Side-chain replacements in a nanobody designed against a DUF6894 protein

The target is a DUF6894 domain-containing protein from Mesorhizobium, possibly a single domain of it.

Target sequence: MARFFFDLTDNGTSFPDTEGTDLPSLEAAEDEAARALLEIARDNMPDGAYRQVVLHVHDGTSAPVFVVKVTFELMRNGSLPARSV

Starting nanobody, numbered sequentially along the chain: EVQLLESGGGEVQPGGSLRLSCAASGFIFSRSQMSWYRQAPGKQREWVSYISNDGSTDYAESVKGRFTISRDNAKNTLYLQMSSLRAEDTAVYYCAKGYNVRALRPLQRIAAVWGQGTLVTVKP

Folding the sequences together gives this model.
Amino acid sequence: MARFFFDLTDNGTSFPDTEGTDLPSLEAAEDEAARALLEIARDNMPDGAYRQVVLHVHDGTSAPVFVVKVTFELMRNGSLPARSV
Amino acid sequence: EVQLLESGGGEVQPGGSLRLSCAASGFIFSRSQMSWYRQAPGKQREWVSYISNDGSTDYAESVKGRFTISRDNAKNTLYLQMSSLRAEDTAVYYCAKGYNVRALRPLQRIAAVWGQGTLVTVKP
Repeated sequence: MARFFFDLTDNGTSFPDTEGTDLPSLEAAEDEAARALLEIARDNMPDGAYRQVVLHVHDGTSAPVFVVKVTFELMRNGSLPARSV
Repeated sequence: EVQLLESGGGEVQPGGSLRLSCAASGFIFSRSQMSWYRQAPGKQREWVSYISNDGSTDYAESVKGRFTISRDNAKNTLYLQMSSLRAEDTAVYYCAKGYNVRALRPLQRIAAVWGQGTLVTVKP
């Protein structure tokens, strides 16, 4: 068991996790973070042309252990990326 | 701008009932998890209940069976029906906006925006 902290940002607005969650492994923390983001995306996207939600996962230190993100982006004709060069 | 405005607080006798309302604006209400919190004098703010965008609910054990959270997405309004009120229910009640998540309980408790609160007093 290790304690992981899941800090959320939503289009740049931050919500730090001060509680933490005890999980059996890093793989469990990755799975739970991914599941949470998919739930958030299902219920909160689309919302305009761009929305990004990120979980910054750490063990109580200042450095993240990993980061998971979900992004919705609607790209219209004039904003489609070029494929050349 | 996100705005939450609670109303419906007041004085009530033990065993009485009140219905709190929270008028919401400035965000997509129908896609947001909404919560009620309360803060008694001299105590920390505590979670009371939440409702997801699909209508799933959960309650603090101290209010289970007595309080009912509901929402009206057409009116952008969150409700808390309080019944069988007790003296320990006396508090300022706050509406809060959050996220619909089942994974990771700390995410369920994100209160991204708060209302100003409405006072509920249960008299002896």

All structures and binding effects described here are computed predictions, and none has been measured.

The first trial, N100K, replaces Asn100 in the binder's CDR3, which only grazes target Glu39 and Asp43. The replacement probably impairs binding, and the starting design remains the running best. Lys100 rests against Asp43 without a salt bridge, while binder Val101 moves from target Ile40 to Ala36. Losing the hydrophobic contact with Ile40 may outweigh any attraction between the charges.

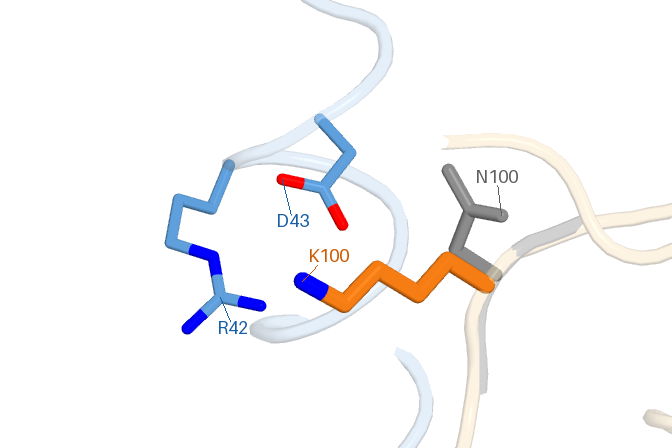
N100K beside target Arg42 and Asp43, with the old side chain in gray, the new one in orange and target residues in blue. Each close-up shows one of several predicted models, with close polar atoms joined by dashes; the text counts only contacts that most of the models share.

L104D changes a CDR3 leucine that lies against target Phe6, Thr21 and Glu32. Predicted binding is greatly worsened, and leucine stays. The variant cannot be placed reliably on the target. A carboxylate is presumably ill suited to a site between an aromatic ring and an acidic side chain.

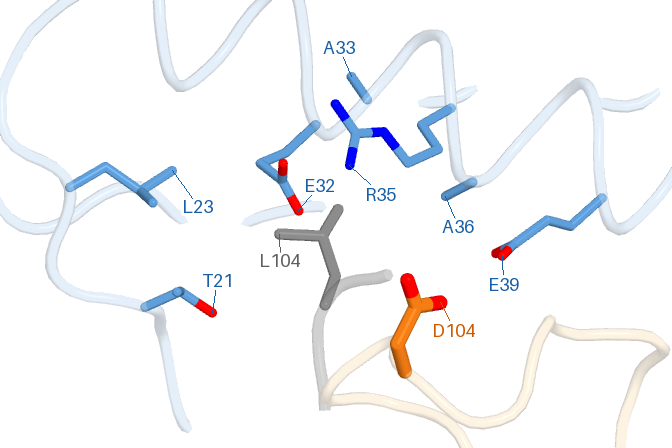
L104D, laid onto the earlier design's pose, with target Thr21, Glu32, Ala33 and Ala36.

R31G removes a CDR1 side chain that brushes target Asp43, Met45 and Pro46. Computed affinity is roughly maintained relative to the running best, and the replacement is not adopted. Gly31 keeps a marginal contact with Asp43, binder Val101 gains target Ala36, and binder Leu107 loses target Leu8. The arginine appears to contribute little.

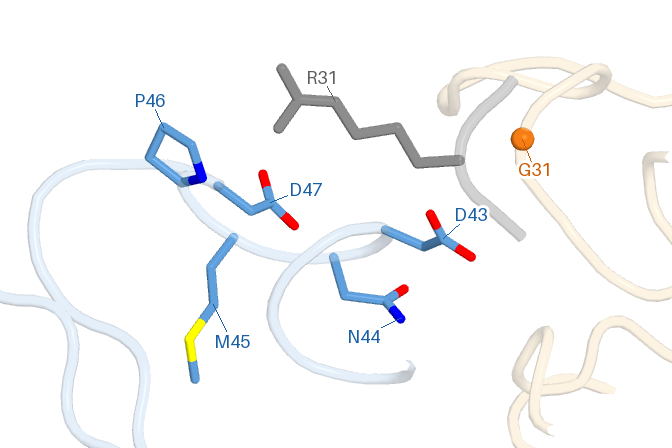
R31G near target Asp43, Met45 and Pro46.

P106T replaces the CDR3 proline that meets target Asp17 and Glu19. The predicted effect is favorable, and the variant becomes the running best. Thr106 contacts Asp17 but no longer Glu19. A small side chain able to donate a hydrogen bond may suit this acidic loop better than proline does.

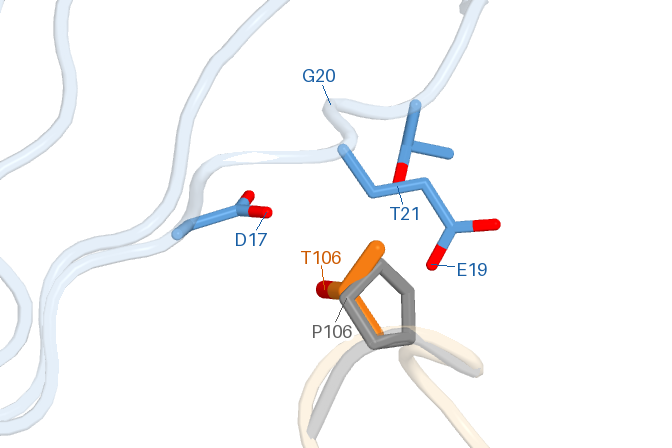
P106T beside target Asp17 and Glu19.

Q33G alters a CDR1 glutamine that has no persistent contact with the target. It is predicted to improve binding greatly and is carried forward with P106T. Gly33 makes no lasting contact either, so the contacts do not explain the gain. One possibility is that removing the side chain helps the binder's loops adopt their bound shape.

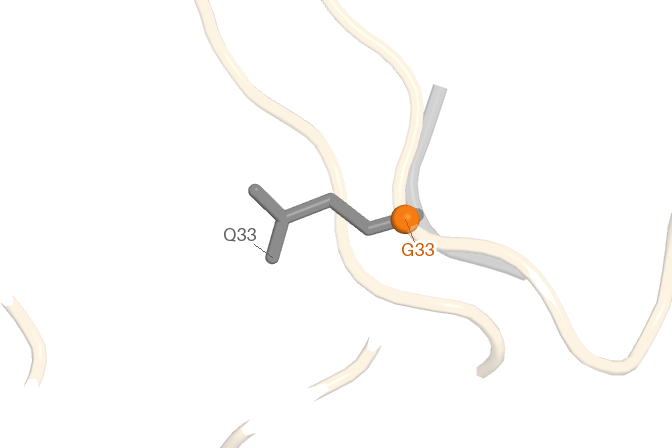
Q33G, with no target residue close enough to be drawn.

Y99R replaces a CDR3 tyrosine that touches target Leu8, Ile40 and Asn44 and hydrogen-bonds to Asp10. Modelled binding is much worse, and tyrosine is retained. Arg99 keeps contact with Ile40 and forms a salt bridge with Asp10, but lies close to target Arg51, while binder Thr106 loses target Asp17. Charge repulsion and the loss of aromatic packing probably outweigh the new ion pair.

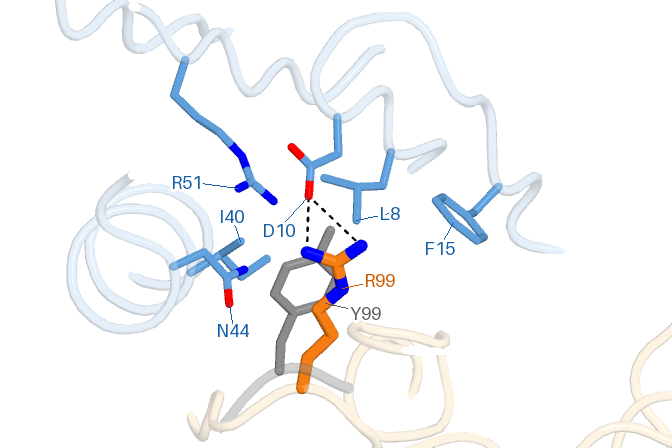
Y99R among target Leu8, Asp10, Ile40 and Arg51.

L104F puts an aromatic ring in place of binder Leu104, which now contacts target Phe6, Glu32 and Ala36. Expected affinity decreases sharply from that of the running best, which is unchanged. No dependable bound structure emerges. The ring may be too bulky for the space between the target's strand and helix.

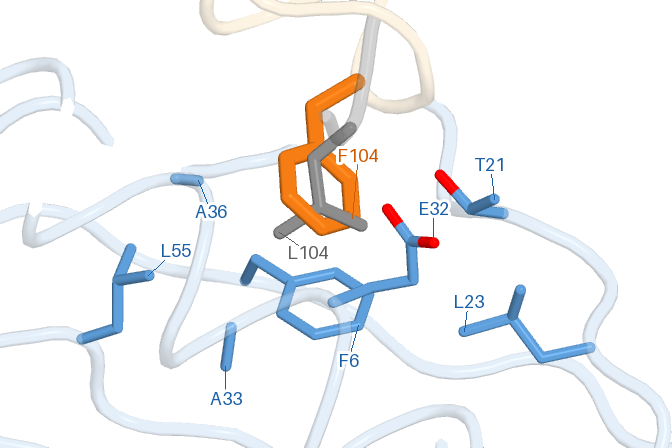
L104F with target Phe6, Glu32 and Ala36.

I110Y changes the CDR3 isoleucine resting on target Leu8 and Phe15. The prediction is strongly unfavorable, and the replacement is dropped. The binding geometry becomes uncertain, so new contacts cannot be assigned. This hydrophobic patch plausibly fits a compact aliphatic group better than a large ring.

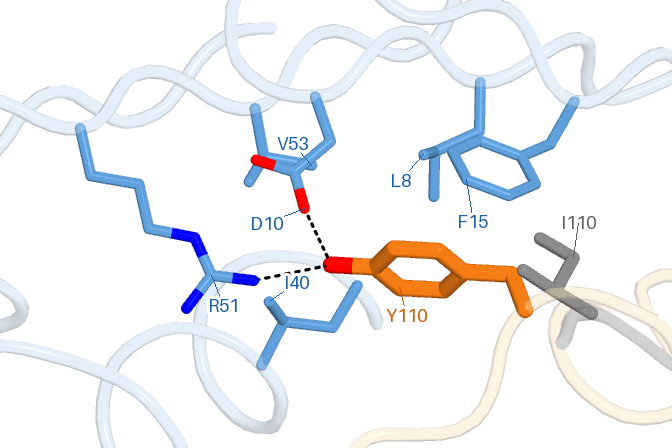
I110Y beside target Leu8 and Phe15.

Y99L returns to binder Tyr99, with its packing against target Leu8, Ile40 and Asn44 and its hydrogen bond to Asp10. Leucine probably weakens binding and is not kept. Of those partners, Leu99 retains only Ile40. Binder Asn100 gains contact with target Asp43, and binder Arg102 forms a salt bridge with target Glu39, but these apparently do not make up for the lost packing and hydrogen bond.

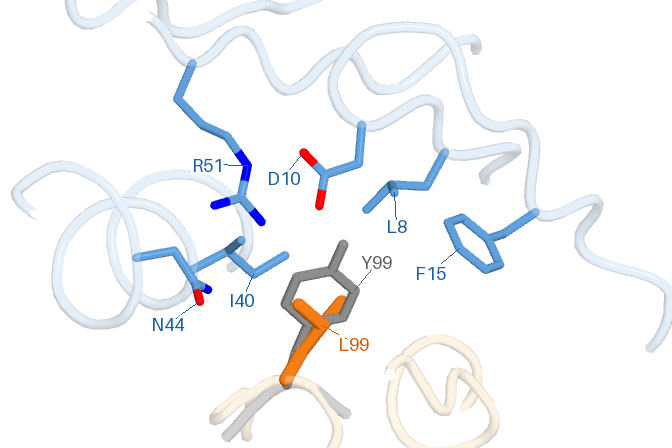
Y99L among target Leu8, Asp10, Ile40 and Asn44.

A112T enlarges a CDR3 alanine that only just reaches target Phe15. Computed binding is improved, and the replacement joins Q33G+P106T in the running best. Thr112 sits against Phe15, suggesting that its branched side chain fills space that alanine leaves open beside the ring.

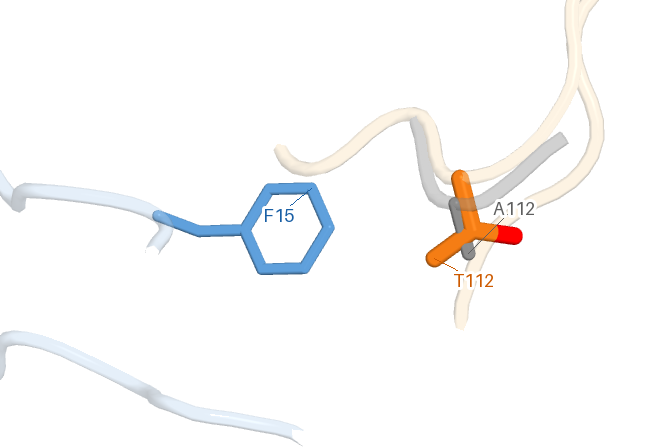
A112T next to target Phe15.

L107K replaces the CDR3 leucine in contact with target Leu55. Predicted affinity falls far below that of the running best, so leucine remains. The model gives no trustworthy arrangement of the complex. A likely cause is the cost of drawing a charged amine out of water and onto a nonpolar surface.

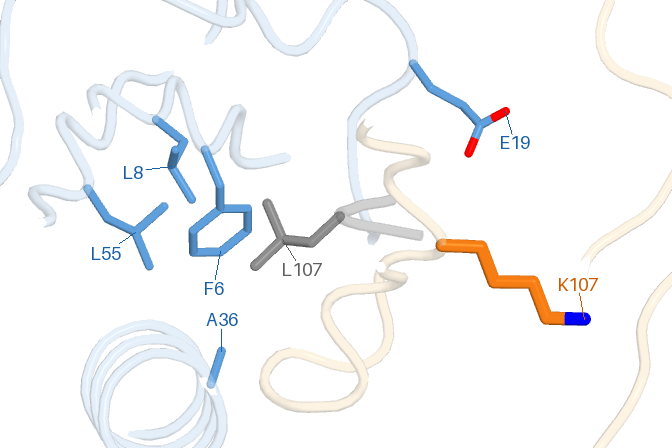
L107K, laid onto the earlier design's pose, with target Phe6, Leu8 and Leu55.

R109S exchanges a CDR3 arginine, salt-bridged to target Glu19, for serine. The computed effect is highly unfavorable, and arginine is kept. The variant's position on the target is unresolved. Serine is short and uncharged, so the result suggests that the ion pair helps hold CDR3 against the target's acidic loop.

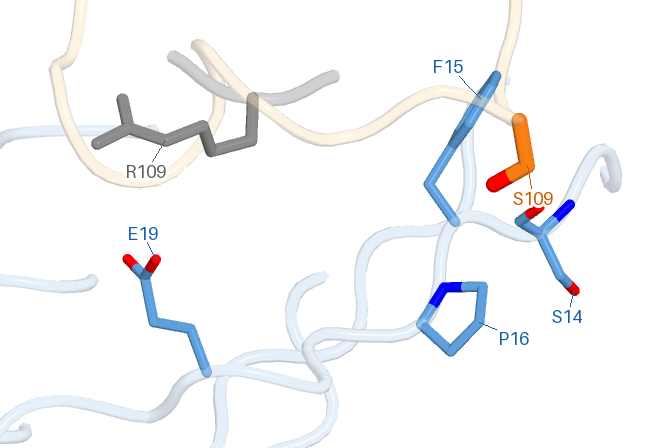
R109S, superimposed on the earlier design's pose, with target Phe15, Pro16 and Glu19.

Y99I places isoleucine at binder Tyr99, which in the running best touches target Leu8 and Ile40 and hydrogen-bonds to Asp10. It is expected to impair binding severely and is set aside. Ile99 keeps both hydrophobic partners but lacks the hydrogen bond. Binder Asn100 and Val101 gain target Asp43 and Ala36, respectively, and binder Arg102 pairs with target Glu39. Together with the arginine and leucine variants, this suggests that the site prefers a ring combined with a neutral hydrogen-bond donor. The contacts do not explain why isoleucine costs more than leucine.

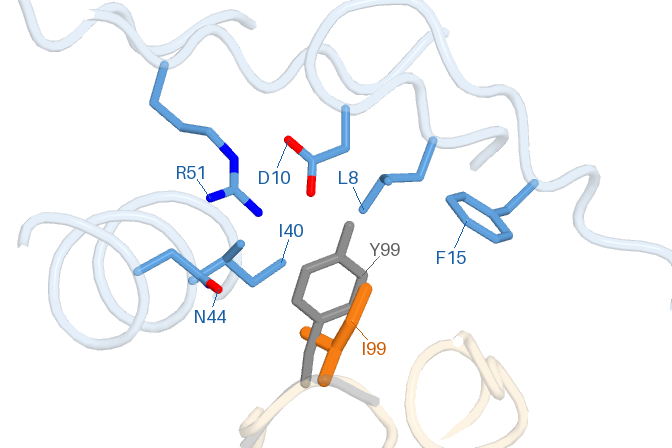
Y99I among target Leu8, Asp10 and Ile40.

I110W introduces tryptophan where binder Ile110 meets target Leu8 and Phe15. Binding is greatly worsened in the prediction, and the running best stands. As with tyrosine here, no reliable binding mode is found. Because tryptophan is itself hydrophobic, size or shape is the more likely problem.

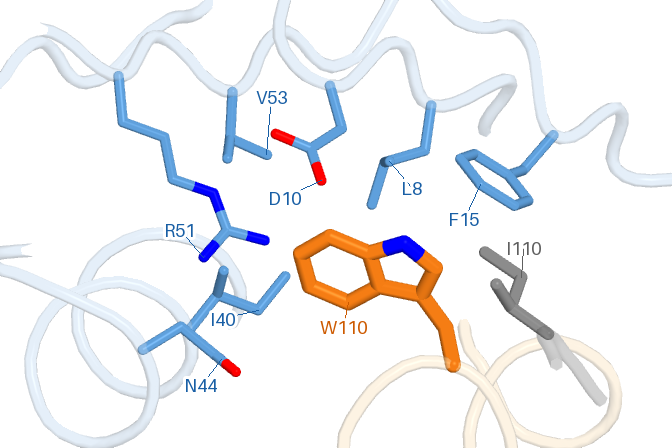
I110W with target Leu8, Phe15 and Ile40.

L104P puts proline at binder Leu104, now nestled against target Phe6, Glu32, Ala33 and Ala36. Modelled affinity is about level with the running best, which keeps its leucine. Pro104 contacts target Phe6 and Thr21, and binder Thr106 gains target Glu19. Binder Ala103 loses its contacts with target Arg35 and Ala36 and its backbone hydrogen bond to Glu39. Proline may be tolerated despite these losses because it is both compact and nonpolar, a combination that aspartate and phenylalanine lack.

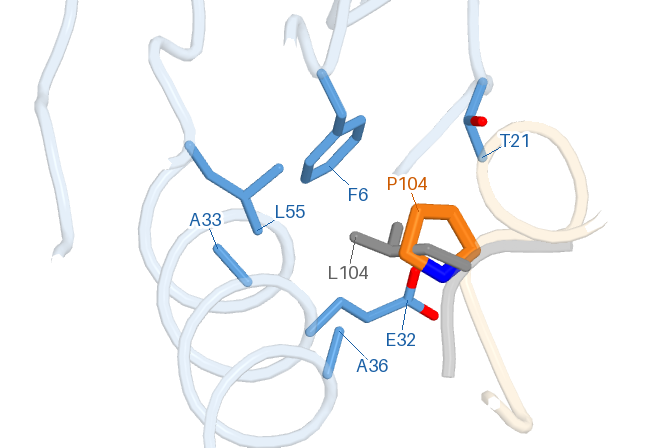
L104P with target Phe6, Thr21, Glu32 and Ala36.

T106H replaces binder Thr106, which in the current model both touches and hydrogen-bonds to target Asp17. The predicted effect is unfavorable, and threonine stays. His106 contacts target Phe6, Asp17 and Glu19, with its hydrogen bond going to the Phe6 backbone, while binder Leu107 loses target Leu55. The larger ring may gain its own contacts at the expense of its neighbor's hydrophobic packing.

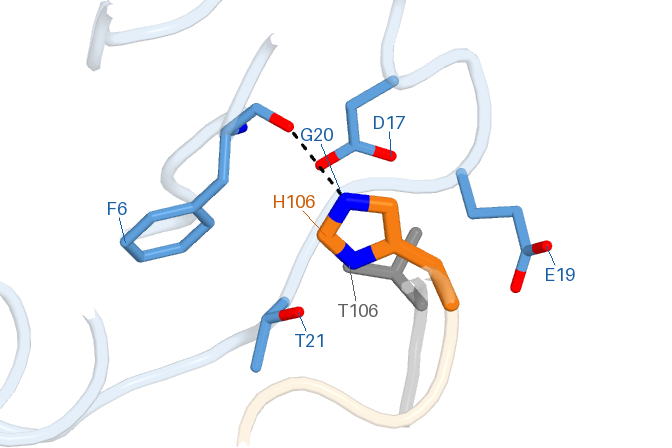
T106H beside target Phe6, Asp17 and Glu19.

R102H changes a CDR3 arginine whose backbone hydrogen-bonds to target Glu39. It probably makes little difference to binding and is not carried forward. His102 preserves the backbone bond and adds a side-chain hydrogen bond to Glu39. The main chain, common to both residues, seems to supply the important interaction.

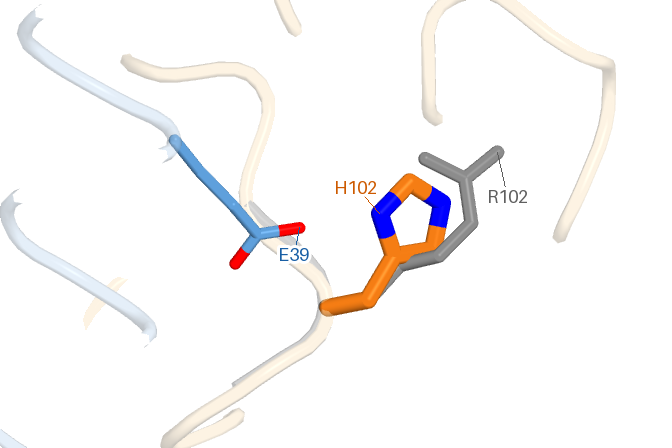
R102H next to target Glu39.

The best design overall is Q33G+P106T+A112T. It is predicted to bind far better than the starting nanobody, and its interface is modelled with confidence.

Final sequence: EVQLLESGGGEVQPGGSLRLSCAASGFIFSRSGMSWYRQAPGKQREWVSYISNDGSTDYAESVKGRFTISRDNAKNTLYLQMSSLRAEDTAVYYCAKGYNVRALRTLQRIATVWGQGTLVTVKP

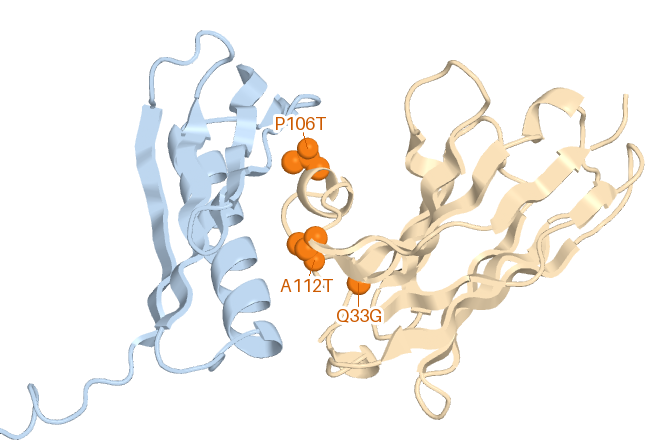
The final complex, with the target in pale blue, the binder in pale orange and the side chains that differ from the start as orange spheres.

The predictions favor a binder whose CDR3 covers the target's hydrophobic strand and helix residues with closely fitting side chains. They prefer tyrosine at binder position 99, against target Leu8 and Ile40 and bonded to Asp10, and a compact nonpolar residue, leucine or proline, at 104 beside target Phe6. Leucine is favored at 107 against target Leu55, isoleucine at 110 against Leu8 and Phe15, and threonine at 112 against Phe15.

Around this core, the predictions favor polar partners for the target's acidic residues: binder Thr106 for Asp17, binder Arg109 for Glu19, and the backbone of binder positions 102 and 103 for Glu39. In CDR1, glycine is strongly preferred to glutamine at 33, although it makes no steady contact. The changes disfavored in the binder are aspartate at 104, lysine at 100 or 107, aromatic rings at 104, 106 or 110, arginine or aliphatic residues at 99, and loss of the salt bridge at 109.